Student: The target is an allene oxide cyclase barrel-like domain-containing protein from Streptomyces. What site does the 75-residue minibinder cover?

Target: MSAATGLAALLVCSHPASASSSTTPVPEPEAVFELVARQTQISSIDVDGSSGPSQGDEIVVSGDLIFGSATVGNFGEVCTMTRTAPLDEFDLQCAGSLTLAQGQITFQGQFTVTGAGPGDINFAITGGTGSYKTARGFIHAANVSDTDTQLTVHLIR

Starting binder: SRMERILDTFEALGDFFPYSDSVGAFLRYAFYAVVDESGLSEEEKARFKAEFDAHLERRREFLLRERAEHGEPPQ

In silico complex, binder last:
Amino acid sequence: MSAATGLAALLVCSHPASASSSTTPVPEPEAVFELVARQTQISSIDVDGSSGPSQGDEIVVSGDLIFGSATVGNFGEVCTMTRTAPLDEFDLQCAGSLTLAQGQITFQGQFTVTGAGPGDINFAITGGTGSYKTARGFIHAANVSDTDTQLTVHLIR
Amino acid sequence: SRMERILDTFEALGDFFPYSDSVGAFLRYAFYAVVDESGLSEEEKARFKAEFDAHLERRREFLLRERAEHGEPPQ
């Protein structure tokens, strides 16, 4: 029972792969889940009483968050028109919060609306509270009916 | 035309947000102002305004029909 036999067993048990894995930062795994945002209240705000759409005009939305068939929280969102020229192409900056049992997730982003619609809409996750206090990632949004938007949340905590 | 592109964009903006009378009124007021300042004939102005009004009314009707199909009374 030479040192070579004991060394082979020790090398396997103490293999650097295990130590290398434990000594490098590992990004938190991304969690992906879907929510439906069902709007229940929406208003617009005309900043300066002007007759046309103006920079700074707002659309304000709130409603329920649905997972499967269950209401699991609520959301609020403000979209501000940041560019209204030319009149066939608008930029909207949106920011909001998802309120869930375990805390809040905050988000924001800009998109452009033309006659072809808004295209792909993705919001950056900017943080959170409670269980989401280290939250990062993004939310993909797609309208699925007159009142419902499917949110695909790509969450890193 | 330029006004047709503008109409298309206002319709798309209206389609992005769920219909409500508040957002509809905001968009109508804004679109009417663009049309009024356009230099078009009064007949053309009236036609574009009517087209956008009809778009908003179709949106309202679709909401009411969707609610009826799910067994909820109209609001």

Tutor: It covers a face of strands, including the target's hydrophobic Ile42, Phe90 and Leu92, bordered by loops carrying its acidic Asp46, Asp88 and Asp146. The structures and binding changes here are all computed predictions, not measurements.

Student: With asparagine in place of the binder's Ser22, how does binding compare with the start?

Tutor: It is predicted to be comparable. This helix 2 serine hydrogen-bonds with target Ser44. Asparagine also bonds to Ser44 and touches target Ser43, so one small polar residue seems to stand in for another. The start remains the running best.

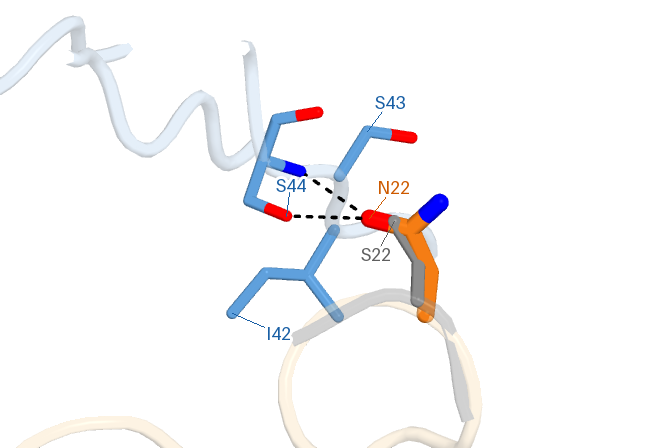
Asparagine (orange) in place of Ser22 (gray), with target Ile42, Ser43 and Ser44 in blue. The close-ups each come from a single predicted structure, whose polar contacts are dashed; the discussion ignores those that don't recur across predictions.

Student: Might a variant with asparagine in place of Phe16 and aspartate in place of Glu37 bind more poorly?

Tutor: Yes, poorer binding is expected. Phe16, in helix 1, lies against target Phe111, Pro118 and Ile121, while Glu37 has no stable partner. The variant cannot be placed reliably. Asparagine may suit that greasy patch badly, but the swaps aren't separated.

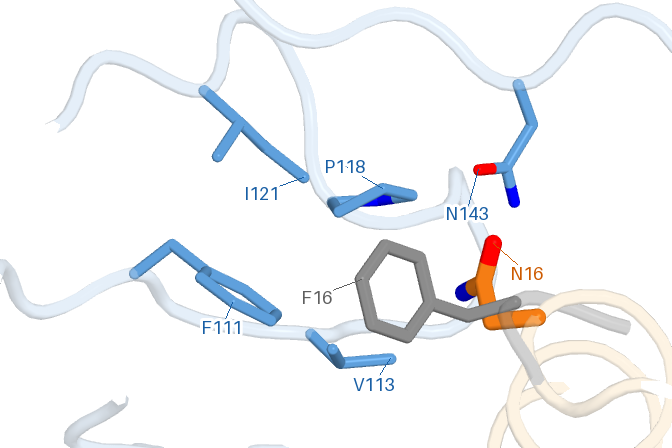
Asparagine in place of Phe16, overlaid on the earlier pose near target Phe111, Pro118 and Ile121.

Student: Do tyrosine in place of Pro18 and lysine in place of Val23 weaken the interaction?

Tutor: Yes, the modelled interaction weakens. The loop proline meets target Gln39, Asp146 and Thr147, and the helix 2 valine meets target Ile42 and Ser43. The new arrangement is uncertain; a loosened loop or a charge beside the isoleucine could be responsible.

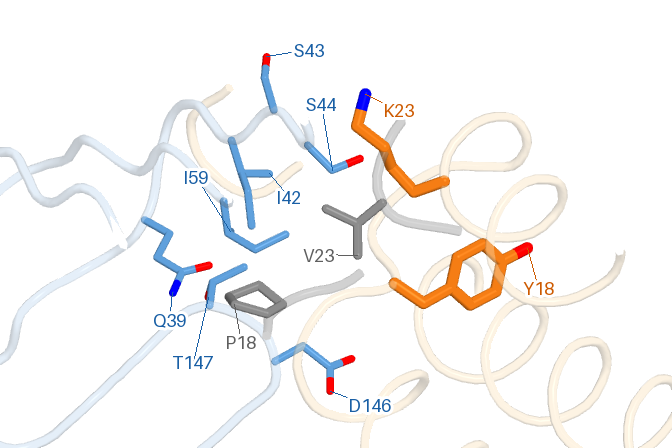
Lysine in place of Val23 and tyrosine in place of Pro18, near target Gln39, Ile42 and Asp146.

Student: What's the verdict on glutamate in place of Thr9 with histidine in place of Ser22?

Tutor: Unfavourable, with weaker predicted binding. Thr9, in helix 1, hydrogen-bonds to the target backbone at Asp88 and Gly115. No dependable pose emerges, but glutamate might repel Asp88, and histidine might disturb the bonds to target Ser44.

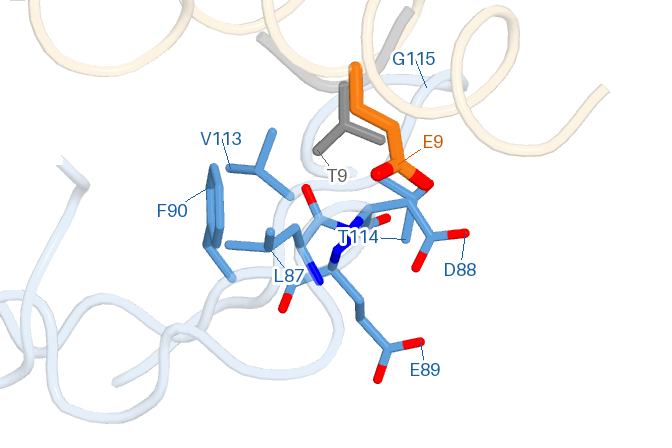
Glutamate in place of Thr9, overlaid on the earlier pose near target Asp88, Phe90 and Gly115.

Student: With methionine in place of Phe16 and arginine in place of Tyr29, how does the binder compare with the running best?

Tutor: It is predicted to bind better, and both swaps carry forward. Methionine keeps position 16 hydrophobic, touching target Phe111, Val113 and Pro118. In helix 2, arginine trades tyrosine's contact with target Ser51 for a salt bridge to target Asp46. Either could explain the gain, which comes despite some lost hydrophobic contacts elsewhere.

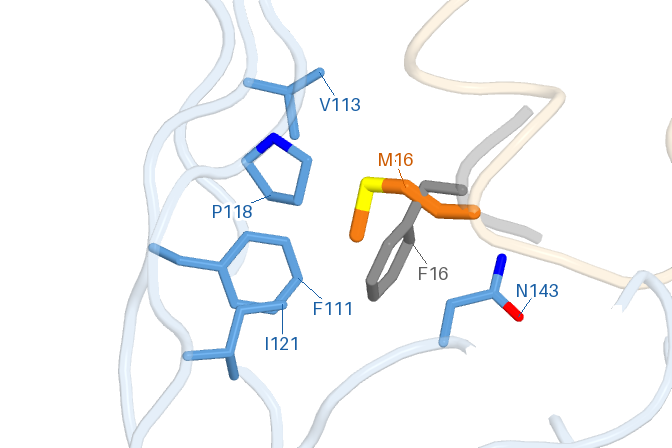
Methionine in place of Phe16, near target Phe111, Val113 and Pro118.

Student: Might leucine in place of both Phe26 and Ala33 give poorer binding?

Tutor: Yes, that is the expectation. In helix 2, Phe26 rests against target Ser44 and Asp57, whereas leucine meets target Asp46 instead. Leu33 only grazes target Ser51, where alanine sat snugly. The helix may fit less closely because of either swap.

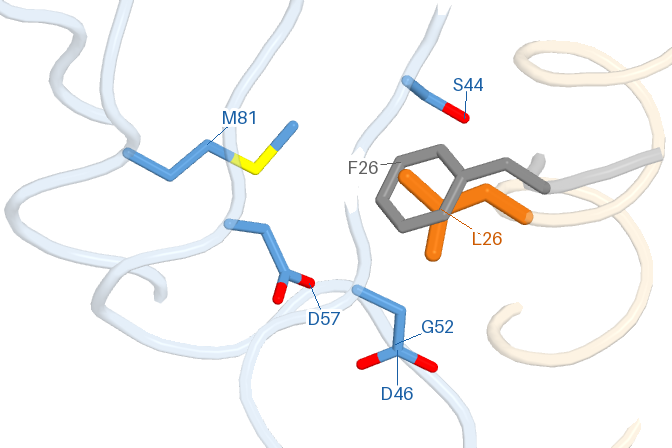
Leucine in place of Phe26, near target Ser44, Asp46 and Asp57.

Student: Does serine in place of Ala30 weaken the interaction?

Tutor: No, the computed interaction is essentially unaffected. Both helix 2 residues fit against target Gly52 and Pro53, although a backbone hydrogen bond to target Ser51 disappears. Small size may be enough here. Alanine stays.

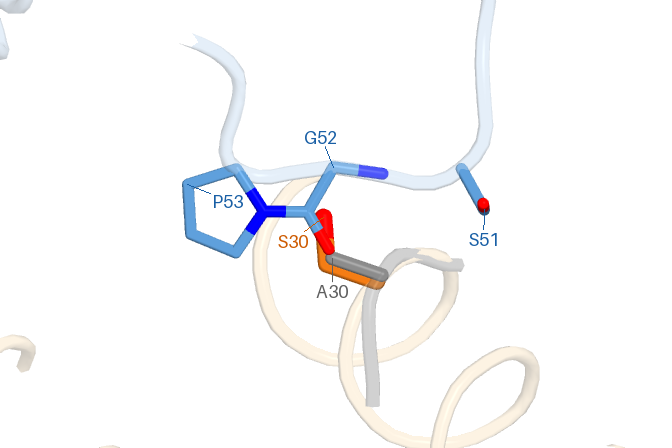
Serine in place of Ala30, near target Ser51, Gly52 and Pro53.

Student: What's the verdict on tyrosine in place of Phe62 with glutamine in place of Glu66?

Tutor: Neutral: predicted binding is unchanged, and neither helix 3 swap is kept. Either ring leans on target Asp146, and either residue at 66 merely skims that target loop, so little changes at the interface.

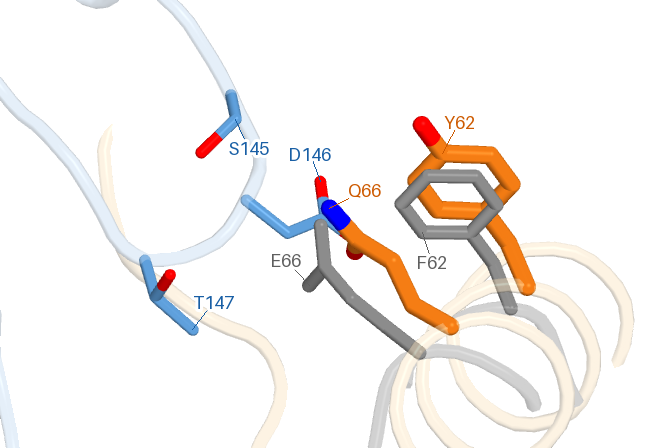
Glutamine in place of Glu66 and tyrosine in place of Phe62, near target Ser145, Asp146 and Thr147.

Student: With arginine in place of Phe10 and asparagine in place of Pro18, how does binding compare?

Tutor: It is predicted to be far worse than the running best. Phe10, in helix 1, nestles against target Pro53 and Phe90, and Pro18 against target Gln39 and Ile42. The variant's placement is unresolved, but burying a charge and losing proline's rigidity are both plausible costs.

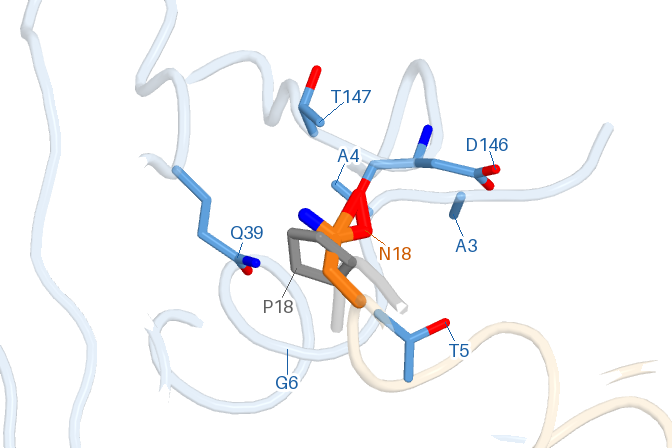
Asparagine in place of Pro18, with target Ala3 to Gly6, Gln39, Asp146 and Thr147.

Student: Might the variant with tyrosine in place of Thr9 and lysine in place of Gln75 bind more poorly?

Tutor: Yes, far poorer binding is expected. The terminal Gln75 hardly reaches the target, whereas Thr9 sits among target Asp88, Phe90 and Thr114. Without a trustworthy pose, I can only infer that a bulky ring fits badly there and forfeits threonine's hydrogen bonds.

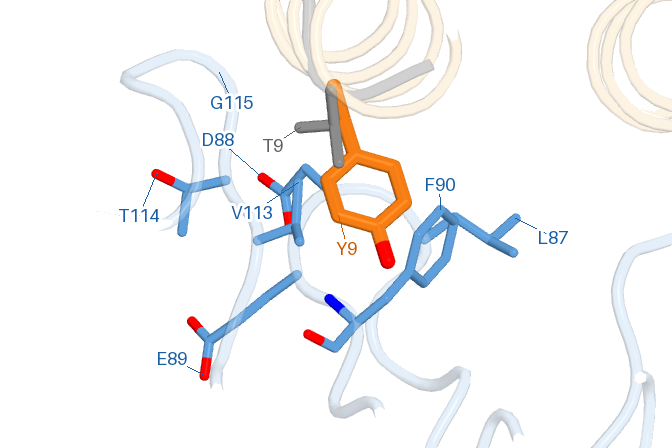
Tyrosine in place of Thr9, overlaid on the earlier pose near target Asp88, Phe90 and Thr114.

Student: Does isoleucine in place of Ala12 weaken the interaction?

Tutor: Yes, in the prediction it does. This helix 1 alanine touches target Gly115, and isoleucine adds target Val113 and Gly117. Yet the binder loses contacts with target Val61, Ser43 and Ser51, suggesting that the extra bulk shifts how it sits.

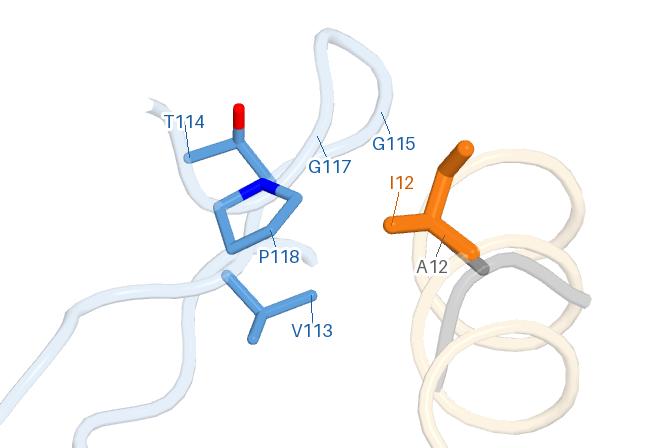
Isoleucine in place of Ala12, near target Val113, Gly115 and Gly117.

Student: What's the verdict on arginine in place of Asp8 with serine in place of Leu63?

Tutor: Very favourable: predicted binding improves greatly, making this the running best. In helix 3, leucine only brushed target Thr147, but serine hydrogen-bonds to target Asp146. The binder's Tyr19 backbone and Glu66 also gain bonds to that loop. Arg8, in helix 1, stays peripheral near target Gly115, though its charge may suit this acidic site. Neither swap can take sole credit.

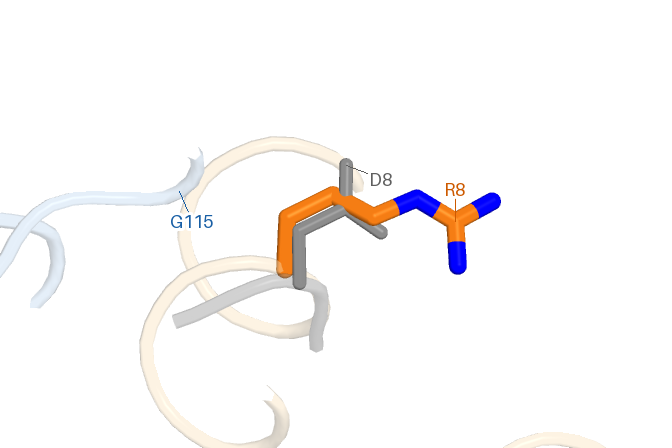
Arginine in place of Asp8, near target Gly115.

Student: With tryptophan in place of Glu66, how does the binder compare with the running best?

Tutor: It should bind worse, by the prediction. Glu66 now hydrogen-bonds with target Ser145, Thr147 and the Asp146 backbone. Tryptophan merely rests against Ser145. Those bonds apparently outweigh glutamate's closeness to the target's negative Asp146 and Asp148.

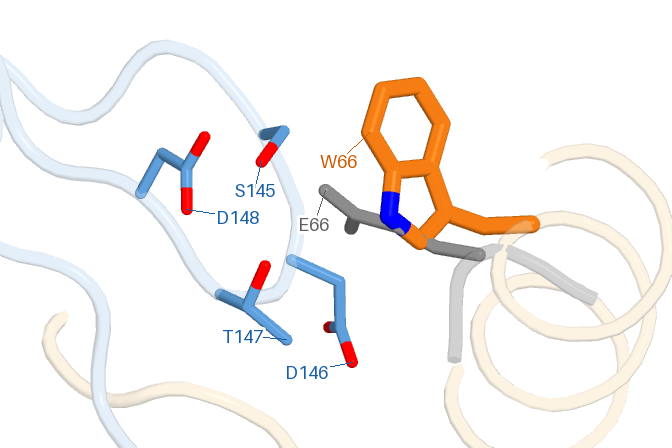
Tryptophan in place of Glu66, near target Ser145 to Asp148.

Student: Might alanine in place of Ile6 and serine in place of Gln75 give poorer binding?

Tutor: Yes, poorer binding is expected. Ile6, in helix 1, covers target Leu87 and Asp88, while alanine reaches only Leu87. Serine loses the hydrogen bond that Gln75 now makes to the backbone of target Thr40. Either side chain may be too short.

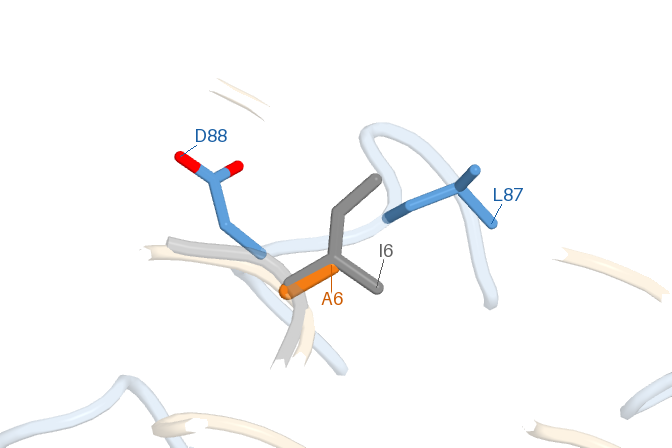
Alanine in place of Ile6, near target Leu87 and Asp88.

Student: Does histidine in place of Phe26 weaken the interaction?

Tutor: No, modelled binding is about the same. Histidine keeps the contacts with target Ser44 and Asp57, adds a hydrogen bond to Ser44 and reaches target Asp46. A flat ring may matter more than greasiness on this polar patch. Phenylalanine stays.

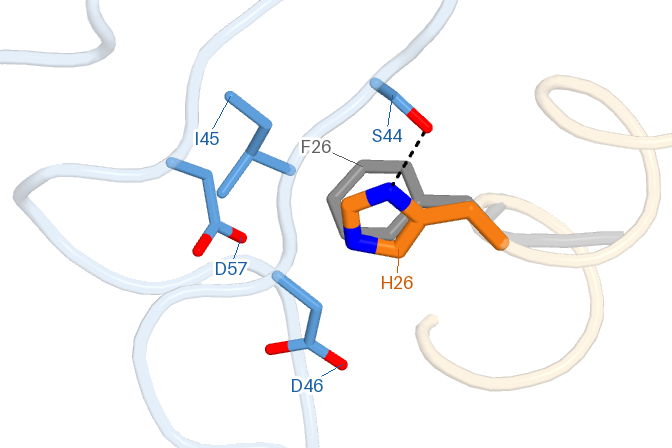
Histidine in place of Phe26, near target Ser44, Asp46 and Asp57.

Student: What's the verdict on methionine in place of Arg5 with alanine in place of Val23?

Tutor: Unfavourable, with weaker computed binding. In helix 1, methionine still touches target Asp88 but cannot form arginine's salt bridge. Alanine gives up valine's contacts with target Ile42 and Ser43. Both losses could contribute.

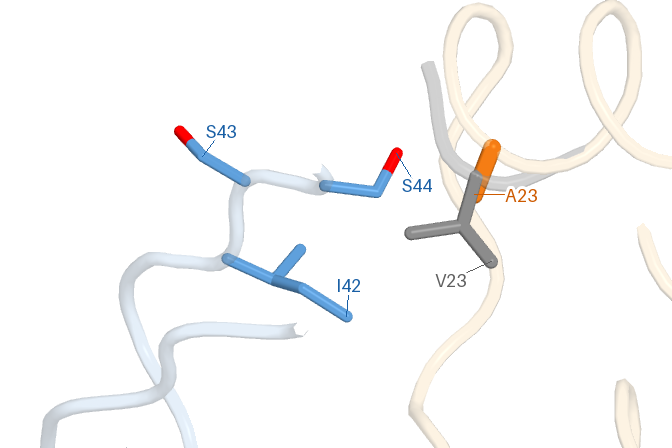
Alanine in place of Val23, near target Ile42, Ser43 and Ser44.

Student: With valine in place of Leu13 and tryptophan in place of Arg29, how does binding compare?

Tutor: It is predicted to be comparable, so neither is kept. In helix 1, valine retains target Phe90 and exchanges target Leu92 for Val113. Tryptophan drops the bridge to target Asp46 and leans on target Ser51. That bridge may be dispensable, or the changes may offset each other.

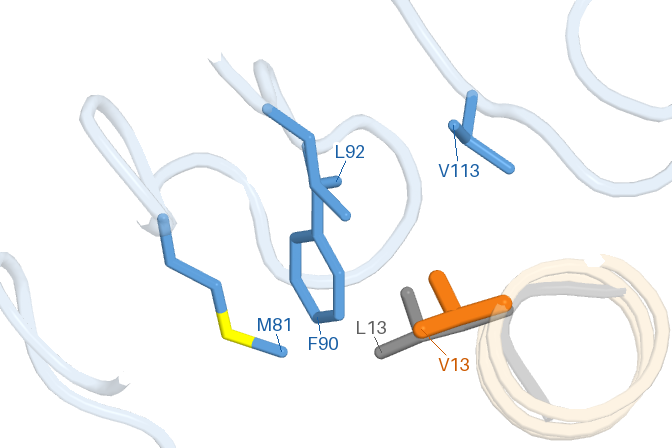
Valine in place of Leu13, near target Phe90, Leu92 and Val113.

Student: Might asparagine in place of Asp15 and glutamine in place of Glu66 give poorer binding?

Tutor: Yes, it is expected to be poorer. Position 15, in helix 1, gains a backbone hydrogen bond to target Asn143, but glutamine loses glutamate's bonds to the target's Ser145 loop. The same glutamine may have been tolerated earlier because those bonds had not formed, though its companion swap differs too.

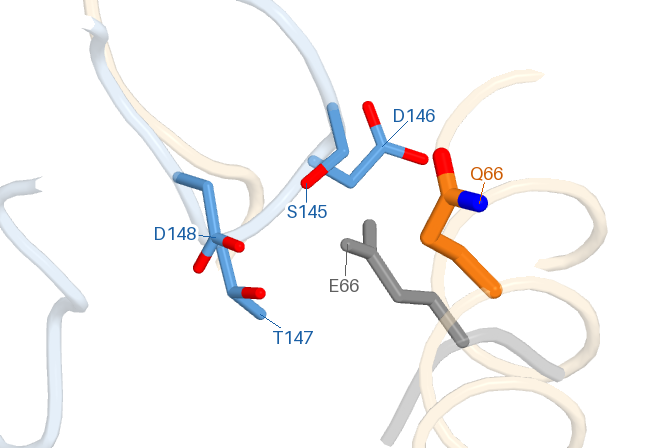
Glutamine in place of Glu66, near target Ser145 to Asp148.

Student: Does leucine in place of Glu72 weaken the interaction?

Tutor: No, the predicted interaction tightens, and the swap is kept. In the binder's tail, glutamate scarcely reached target Arg38. Leucine settles against target Arg38 and Thr40, probably using their nonpolar portions. Contacts also shift elsewhere: binder Ser20 gains a bond to the backbone of target Ile42, while binder Phe17 and Val23 lose touch with that residue.

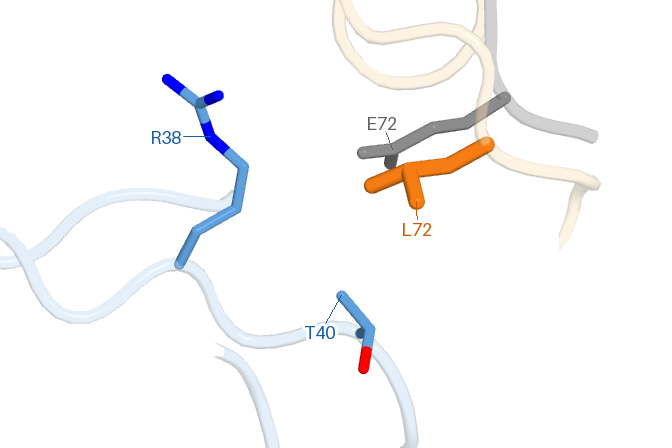
Leucine in place of Glu72, near target Arg38 and Thr40.

Student: Which design comes out best overall?

Tutor: The one combining Arg8, Met16, Arg29, Ser63 and Leu72. Its interface is confidently modelled, and its predicted binding is far better than the start's.

Final binder: SRMERILRTFEALGDMFPYSDSVGAFLRRAFYAVVDESGLSEEEKARFKAEFDAHLERRREFSLRERAEHGLPPQ

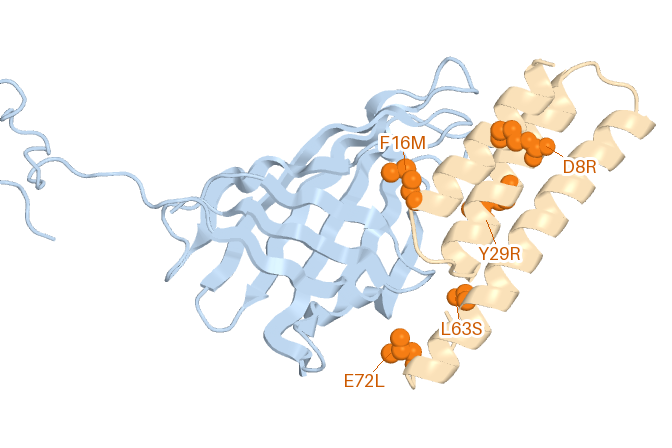
The final complex, with the target pale blue, the binder pale orange and side chains that differ from the start as orange spheres.

Student: So what does this target want from a binder?

Tutor: The predictions favour a hydrophobic helix 1 face, with Ile6, Phe10, leucine or valine at 13 and Met16, followed by Phe17 and Pro18 over the target's strands. They favour compact Thr9 bonding to the target backbone, a small Ala12, and Arg5 paired with target Asp88. Helix 2 suits a small polar residue at 22, valine at 23, a ring at 26 and a small residue at 30. Further along, Ser63 and Glu66 supply hydrogen bonds to the target's Asp146 loop, and Leu72 adds a nonpolar contact.

They disfavour bulk at binder position 12 and replacing Glu66 once it is bonded. Less certainly, since the evidence comes from paired swaps, they disfavour polar or charged residues at 10 and 16, replacing Thr9 or Pro18, and trimming Ile6 or Val23.